# Side-chain replacements in a minibinder against a toxin-antitoxin translational repressor

The target is the cytotoxic translational repressor of a toxin-antitoxin stability system.

Target sequence: MKPITYSRTAIKSLRRMPTNISALIVSKIEQYASDPASLANKVTTKLKGREGIRLRVGDWRVIMDDGVILDVLEVGPRGSVYD

Starting binder: PSFEEIVDEAWLRLLREAIRENSGLIADFLRLLDRYLDEIDALPGGPTEADYRRNNREFQREFDRQFGPEFDRFFREAEREVERFERELRRALQ

A model of the two together, with the target as the first chain:
């Protein structure tokens, strides 16, 4: 599994949401880090105005930089994190 | 690092550990989530805002019905561990 880091902003967002939702989002991030192809249809790779990828998890969006390390930058509901 | 940062990172570490300890329960929840995501993705012409709201409400009802009590107990235990860690850290910094 590719190493994962979480930005301070992402951790704060995860802490503010219901813990069951945070657990599911974290589990999907780890699935992506282990097997990106399994989630290819939930990922947008060309983001307007920024680099990185967006992973969709229900009504939630995760912005990540998928390099040597998977860097989780932002987590938020639809419409509050890049579209 | 600030006190808040230390607590936030400990919470995330404990959350990831709890997910690992309950991988079967989490997998069941993820399968439910995947079903609802696939339904919204399959809508012809793409989902509207009303479609997203309905899909989310249906997911939440089914999640609460099938998994709510077990999931709540599991995460209450994790929250108590974070609270204990936070108290111990405060005491150590006095």
């Amino acid at each position: 599994m590719k190493p994962i880091t979480y930005s301070r902003t992402a951790i704060k967002s995860l802490r503010r949401m219901p813990t069951n939702i945070s657990a599911l989002i974290v589990s999907k991030i780890e699935q992506y880090a282990s097997d990106p192809a399994s989630l290819a249809n939930k990922v947008t790779t060309k983001l307007k105005g920024r680099e990185g990828i967006r992973l969709r998890v229900g009504d939630w969006r995760v912005i990540m930089d998928d390099g040597v390390i998977l860097d989780v930058l932002e987590v938020g509901p639809r419409g509050s994190v890049y579209d | 690092p600030s006190f808040e940062e230390i607590v936030d990172e400990a919470w995330l570490r404990l959350l990831r550990e709890a997910i690992r300890e309950n991988s079967g329960l989490i997998a069941d929840f993820l399968r439910l989530l995947d079903r609802y995501l696939d339904e919204i993705d399959a809508l012809p012409g793409g989902p509207t805002e009303a479609d997203y709201r309905r899909n989310n409400r249906e997911f939440q009802r089914e999640f609460d019905r099938q998994f709510g009590p077990e999931f709540d107990r599991f995460f209450r235990e994790a929250e108590r561990e974070v609270e204990r860690f936070e108290r111990e850290l405060r005491r150590a910094l006095q």

All structures and outcomes here come from computed predictions, not from measurements.

## 1. F63L

The starting binder is the first reference. Its F63, in helix 3, makes no consistent contact with the target. With leucine there, predicted affinity rises sharply, and the variant becomes the reference.

L63 settles against target N20, I21 and L24. The smaller, branched side chain probably fits this largely nonpolar patch in a way the rigid ring cannot.

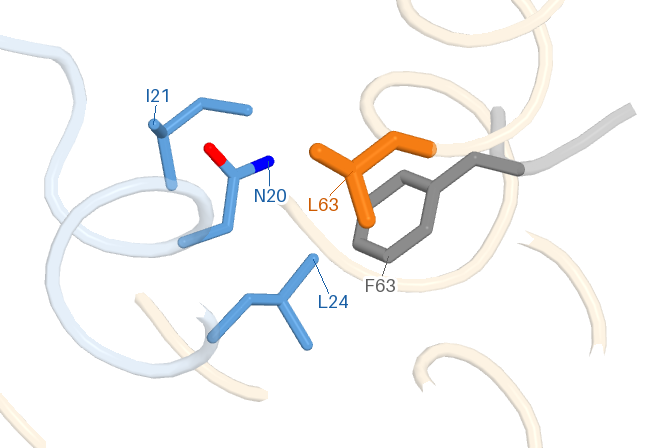
F63L beside target N20, I21 and L24, with the old side chain in gray, the new one in orange and target residues in blue. These views use one predicted model apiece and draw its polar contacts as dashes; the description keeps to bonds found in a majority of the models.

## 2. Y52R

Binder Y52, in helix 3, rests against R78 in a target loop. Arginine here scores below the reference and is not kept.

R52 forms a salt bridge with target D59, but the binder shifts, and its F29 loses contact with target L24. In this setting, the new charge pair apparently does not make up for the disturbed packing.

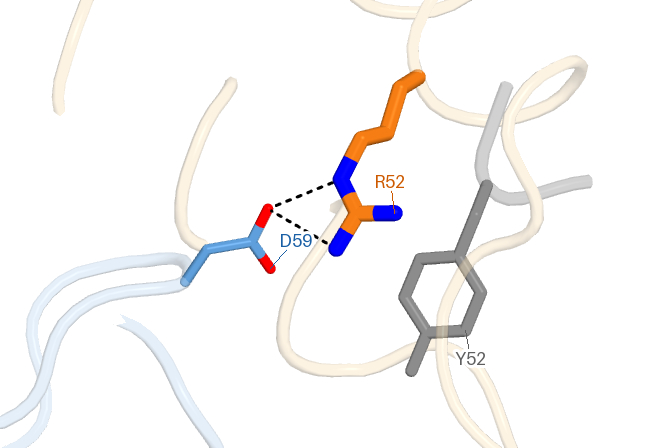
Y52R near target D59, with the old binder superimposed on the new pose.

## 3. L33V

In binder helix 2, L33 lies against target V57 and G58, where a strand runs into a loop. Shortening it to valine is predicted to be severely damaging, so leucine stays.

V33 touches target L24 instead, while binder L30 loses its own contact with that residue. Valine is probably too short to reach the end of the strand, and it also suits a helix less well than leucine.

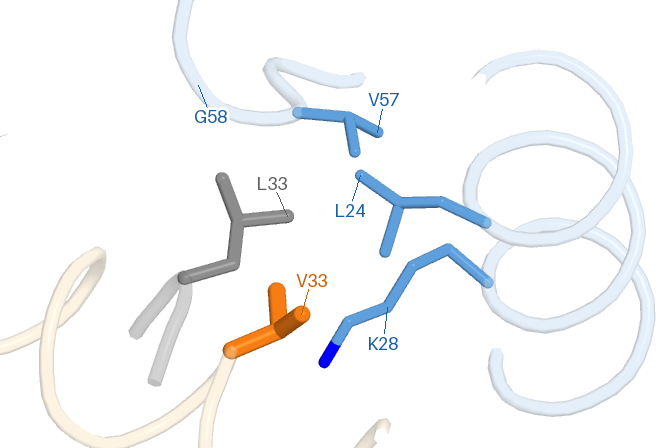
L33V with target L24, K28, V57 and G58.

## 4. L63D

This replacement puts aspartate where binder L63 meets target N20, I21 and L24. Predicted affinity falls steeply, and the reference keeps L63.

D63 only grazes target N20, and the binder changes its seating. A carboxylate is costly to strip of water beside nonpolar side chains. Taken with the phenylalanine result, this suggests that the site needs both hydrophobicity and the appropriate shape.

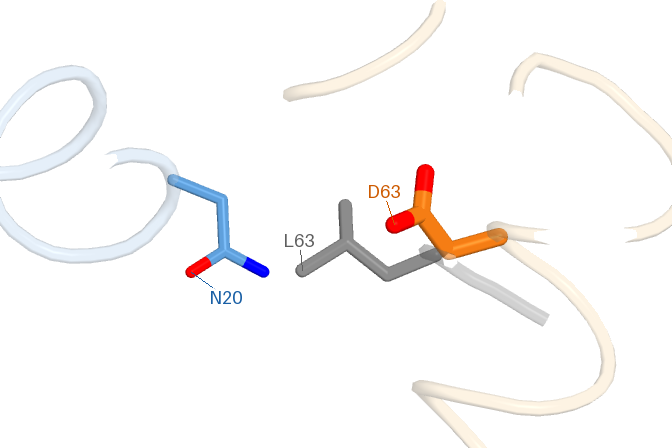
L63D near target N20, with the old binder superimposed on the new pose.

## 5. L37D

Binder L37, in helix 2, sits against target K42 and G58. Aspartate at this position scores far above the reference and is carried forward.

D37 makes a salt bridge with target R56 and a hydrogen bond to the backbone of target G58. Nearby, binder D41 regains a salt bridge with target K42. The same exchange that is damaging at position 63 probably helps here because the target offers positive charge and a backbone partner, neither of which leucine can use.

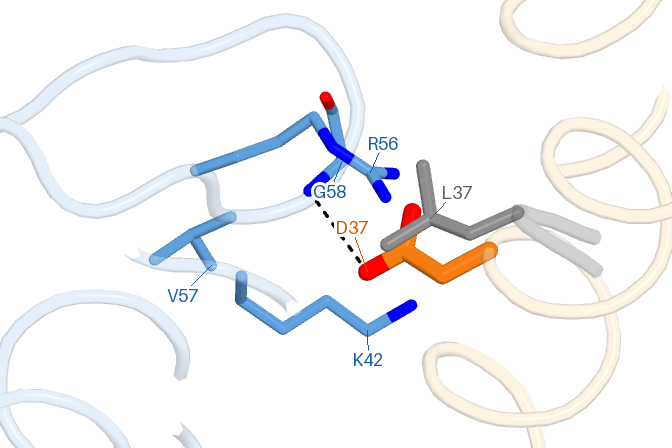
L37D among target K42, R56, V57 and G58.

## 6. D8F

In helix 1, binder D8 touches target I11 and forms a salt bridge with target R15. Phenylalanine is predicted to be damaging, and D8 is retained.

The ring contacts target Y6, I11, L14 and R15, but the salt bridge is gone, as is the one between binder E5 and target R8. Binder L12 also loses target I11. The added nonpolar contact seems to be worth less than the interactions it displaces.

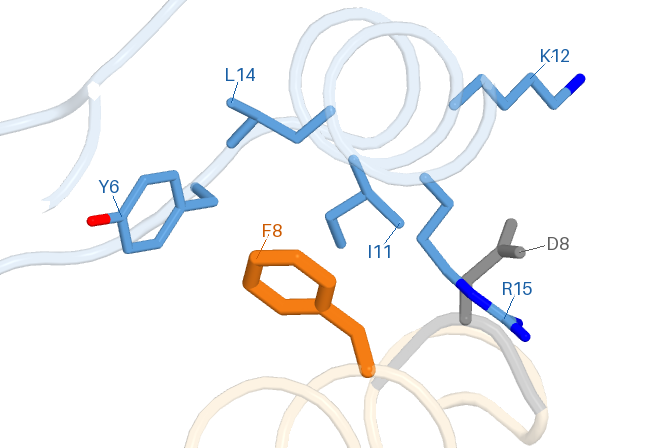
D8F with target Y6, I11, K12, L14 and R15.

## 7. R16I + Y52H

Binder R16, in helix 1, forms a salt bridge with target E30, while binder Y52 leans on target R78. The double replacement scores about level with the reference, which stays unchanged.

I16 only brushes target Y6, V26 and E30, but binder R20 takes over the salt bridge to E30. H52 still lies against target R78 and adds a hydrogen bond to it. Both sites may simply be compensated, although opposing effects of the two replacements cannot be excluded.

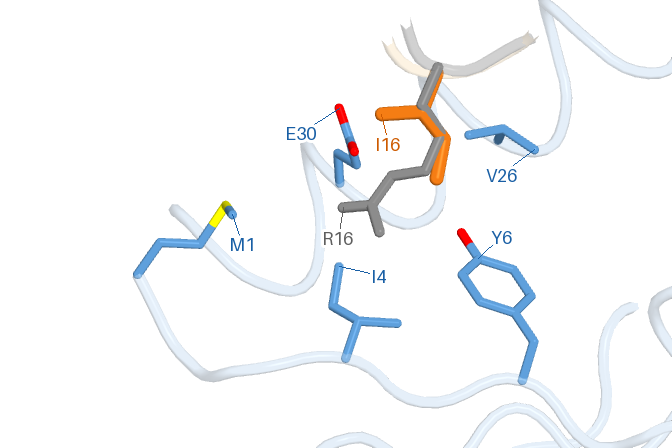
R16I with target M1, I4, Y6, V26 and E30.

## 8. D34L

Binder D34, in helix 2, pairs with the positive charge of target K28. When it becomes leucine, predicted affinity falls, so the aspartate stays.

L34 finds no lasting partner on the target. Binder L30 also loses target S27, L33 loses target K28, and D37 loses its hydrogen bond to target G58. The original salt bridge may help hold this stretch of helix in place.

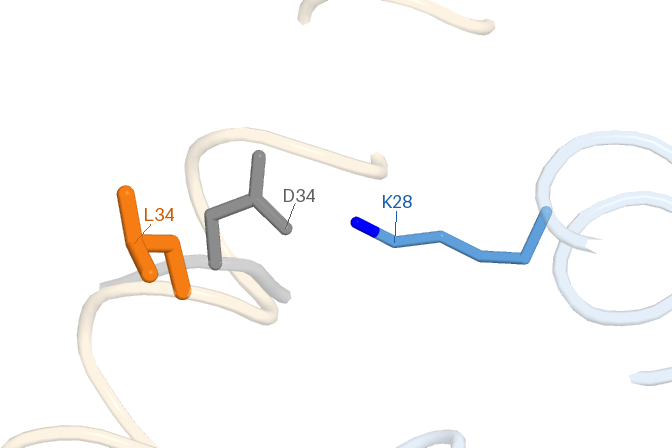
D34L beside target K28.

## 9. F29A

The ring of binder F29, in helix 2, contacts target L24. Trimming it to alanine is predicted to be advantageous, and this variant becomes the reference.

A29 still reaches target L24. Binder L33 regains target G58, and salt bridges form from binder E4 to target R8 and from binder D37 to target K42, though some other helix 2 contacts are lost. A methyl group seems sufficient here, and removing the ring may let the helix settle more comfortably.

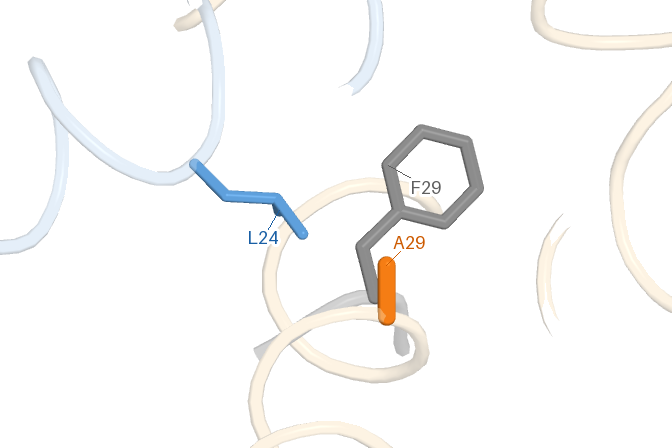
F29A beside target L24.

## 10. Y52R

Binder Y52 still rests on target R78, but the reference has gained D37 and A29 since variant 2. This time arginine is predicted to be tolerated, with no gain, and tyrosine stays.

R52 keeps the contact with target R78, despite lying near the like charges of target R56, R61 and R78. The intervening replacements may anchor the binder well enough to prevent the earlier shift. The effect of a replacement can depend on the rest of the sequence.

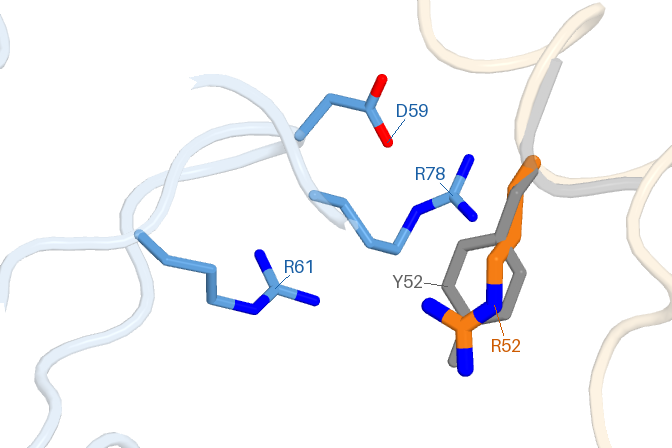
Y52R with target D59, R61 and R78.

## 11. I40Y + A78L

Binder I40, in helix 2, makes only glancing contact with target R56, and binder A78, in helix 3, has no regular target partner. Together, the replacements score above the reference, and both are carried forward.

Y40 lies against target R56 and G58, while L78 just reaches target T19. Binder L30 and L33 also gain contacts along the target helix. Fuller packing at position 40 is a plausible reason, but neither replacement is tested alone, so neither can take the credit.

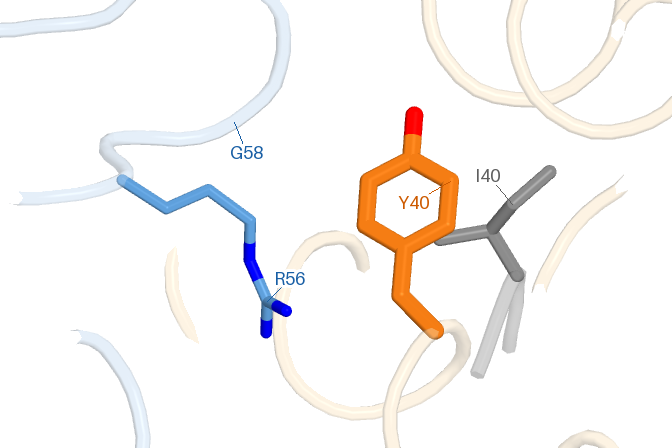
I40Y beside target R56 and G58.

## 12. F59N

In helix 3, binder F59 lightly touches target I21, L24 and W60. The asparagine variant scores below the reference and is set aside.

N59 makes no persistent target contact, and binder W11, L30 and L33 lose target I11, S27 and K28, respectively. The ring's faint direct contacts hardly explain the result. It may support the binder's helical bundle or shield the adjoining nonpolar patch from water.

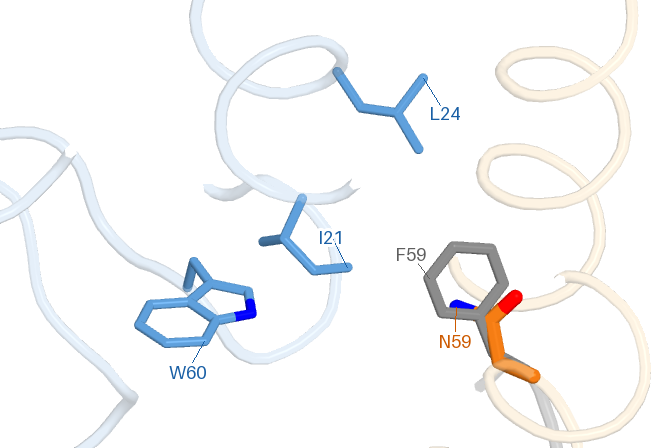
F59N with target I21, L24 and W60.

## 13. Y52L

Here leucine replaces binder Y52, whose ring lies against target R78. Predicted affinity is essentially unchanged, and the reference stands.

L52 also contacts target R78, with some reshuffling around binder positions 37 to 41. In this background, neither the aromatic ring nor its hydroxyl appears necessary.

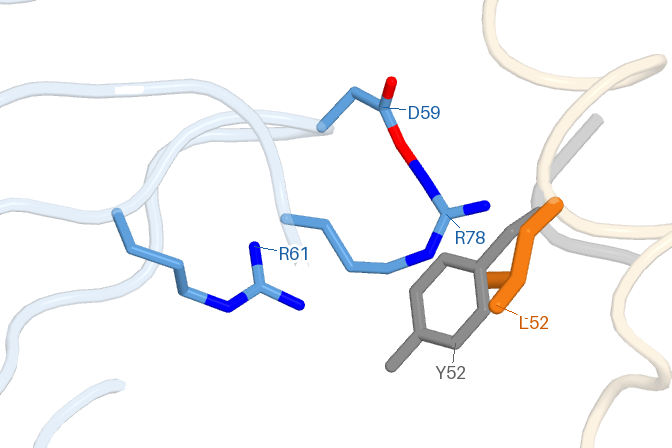
Y52L with target D59, R61 and R78.

## 14. R16M

Binder R16, the salt-bridge partner of target E30, now changes on its own. Methionine is predicted to be tolerated, but it is not adopted.

M16 lies against target Y6 and V26. Nonpolar contact from its flexible side chain probably offsets the lost charge pair, so this position can use either kind of chemistry.

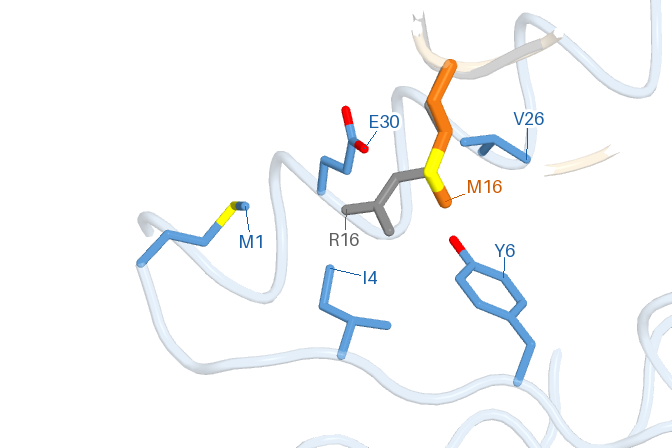
R16M with target M1, I4, Y6, V26 and E30.

## 15. V7E

Binder V7, in helix 1, only skims target R15. With glutamate, the variant scores about the same as the reference, and valine stays.

E7 remains at the margin of target R15, and it is binder E86 that gains a salt bridge to that arginine. Merely placing an opposite charge nearby seems to add little, perhaps because binder D8 already pairs with it.

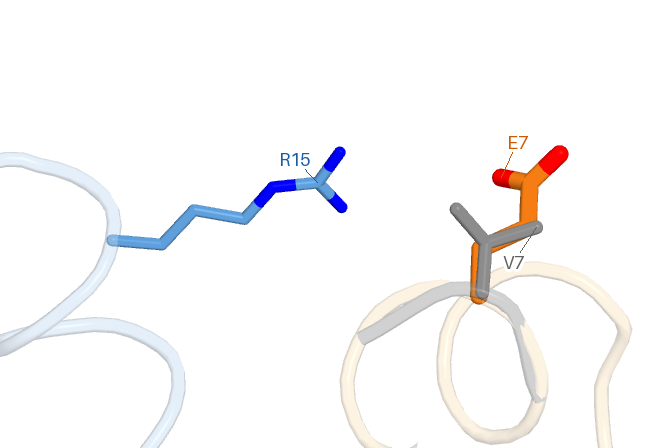
V7E beside target R15.

## 16. L12Y

In helix 1, binder L12 nestles against target Y6 and I11. Tyrosine leaves predicted affinity about where it is, so the reference keeps leucine.

Y12 retains target Y6 and exchanges target I11 for V26, while binder W11 picks up target S22. This surface appears roomy enough for a ring, with one hydrophobic contact standing in for another.

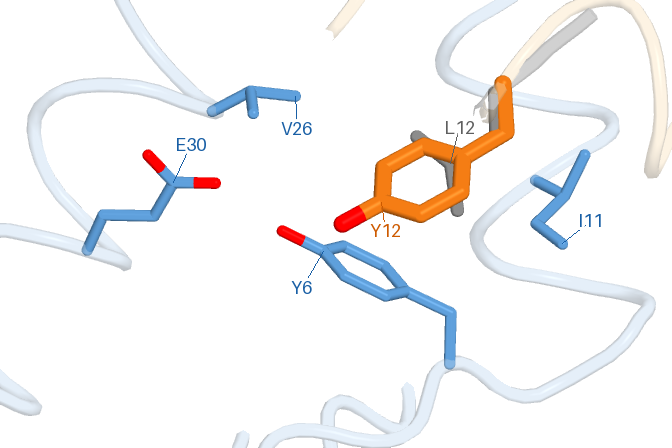
L12Y with target Y6, I11, V26 and E30.

## 17. Y40M

Binder Y40 contacts target R56 and G58. Methionine in its place is predicted to be tolerated, and the reference remains as it is.

M40 has no stable target contact, and hydrogen bonds from binder D37 to target R56 and from binder D41 to target N41 disappear. The contacts do not explain why this costs so little. The result weakens the case that tyrosine packing drives the gain in variant 11, without proving that A78L does.

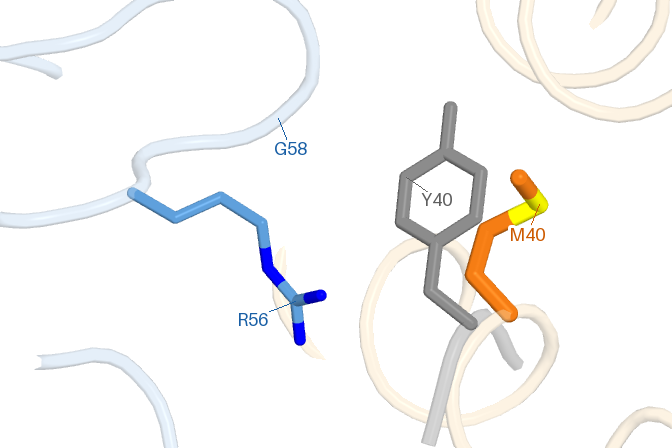
Y40M beside target R56 and G58.

## The best design and what the target wants

The best design overall is variant 11, which carries F29A + L37D + I40Y + F63L + A78L. Its predicted affinity is far above that of the starting binder, and its interface is modelled with confidence.

Final binder: PSFEEIVDEAWLRLLREAIRENSGLIADALRLLDRYDDEYDALPGGPTEADYRRNNREFQRELDRQFGPEFDRFFRELEREVERFERELRRALQ

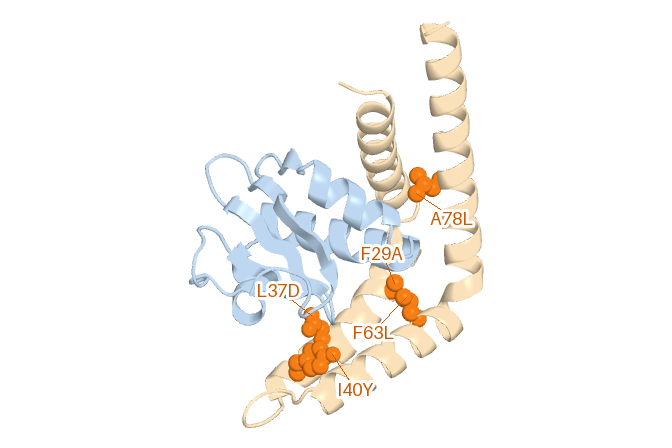
The final complex, with the target in pale blue, the binder in pale orange and side chains that differ from the start as orange spheres.

The predictions favor well-fitted nonpolar side chains around target N20 and L24: leucine at binder position 63, leucine over valine at 33, and alanine over phenylalanine at 29, with F59 retained beside them. Binder W11, L15, I19 and L30 provide further packing in the model, although no variant tests them.

Opposite the target's basic residues, the predictions favor acidic side chains close enough to pair with them. Binder D37 engages target R56 and the G58 backbone, binder D34 meets target K28, and binder D8 meets target K12 and R15. Binder positions 7, 12, 16 and 40 accept the alternatives tried, as does position 52 in the later references.

The changes to avoid, according to these predictions, are an acidic or aromatic side chain at binder position 63, a shorter one at 33, a small polar one at 59, and hydrophobic residues in place of the aspartates at 8, 34 and 37.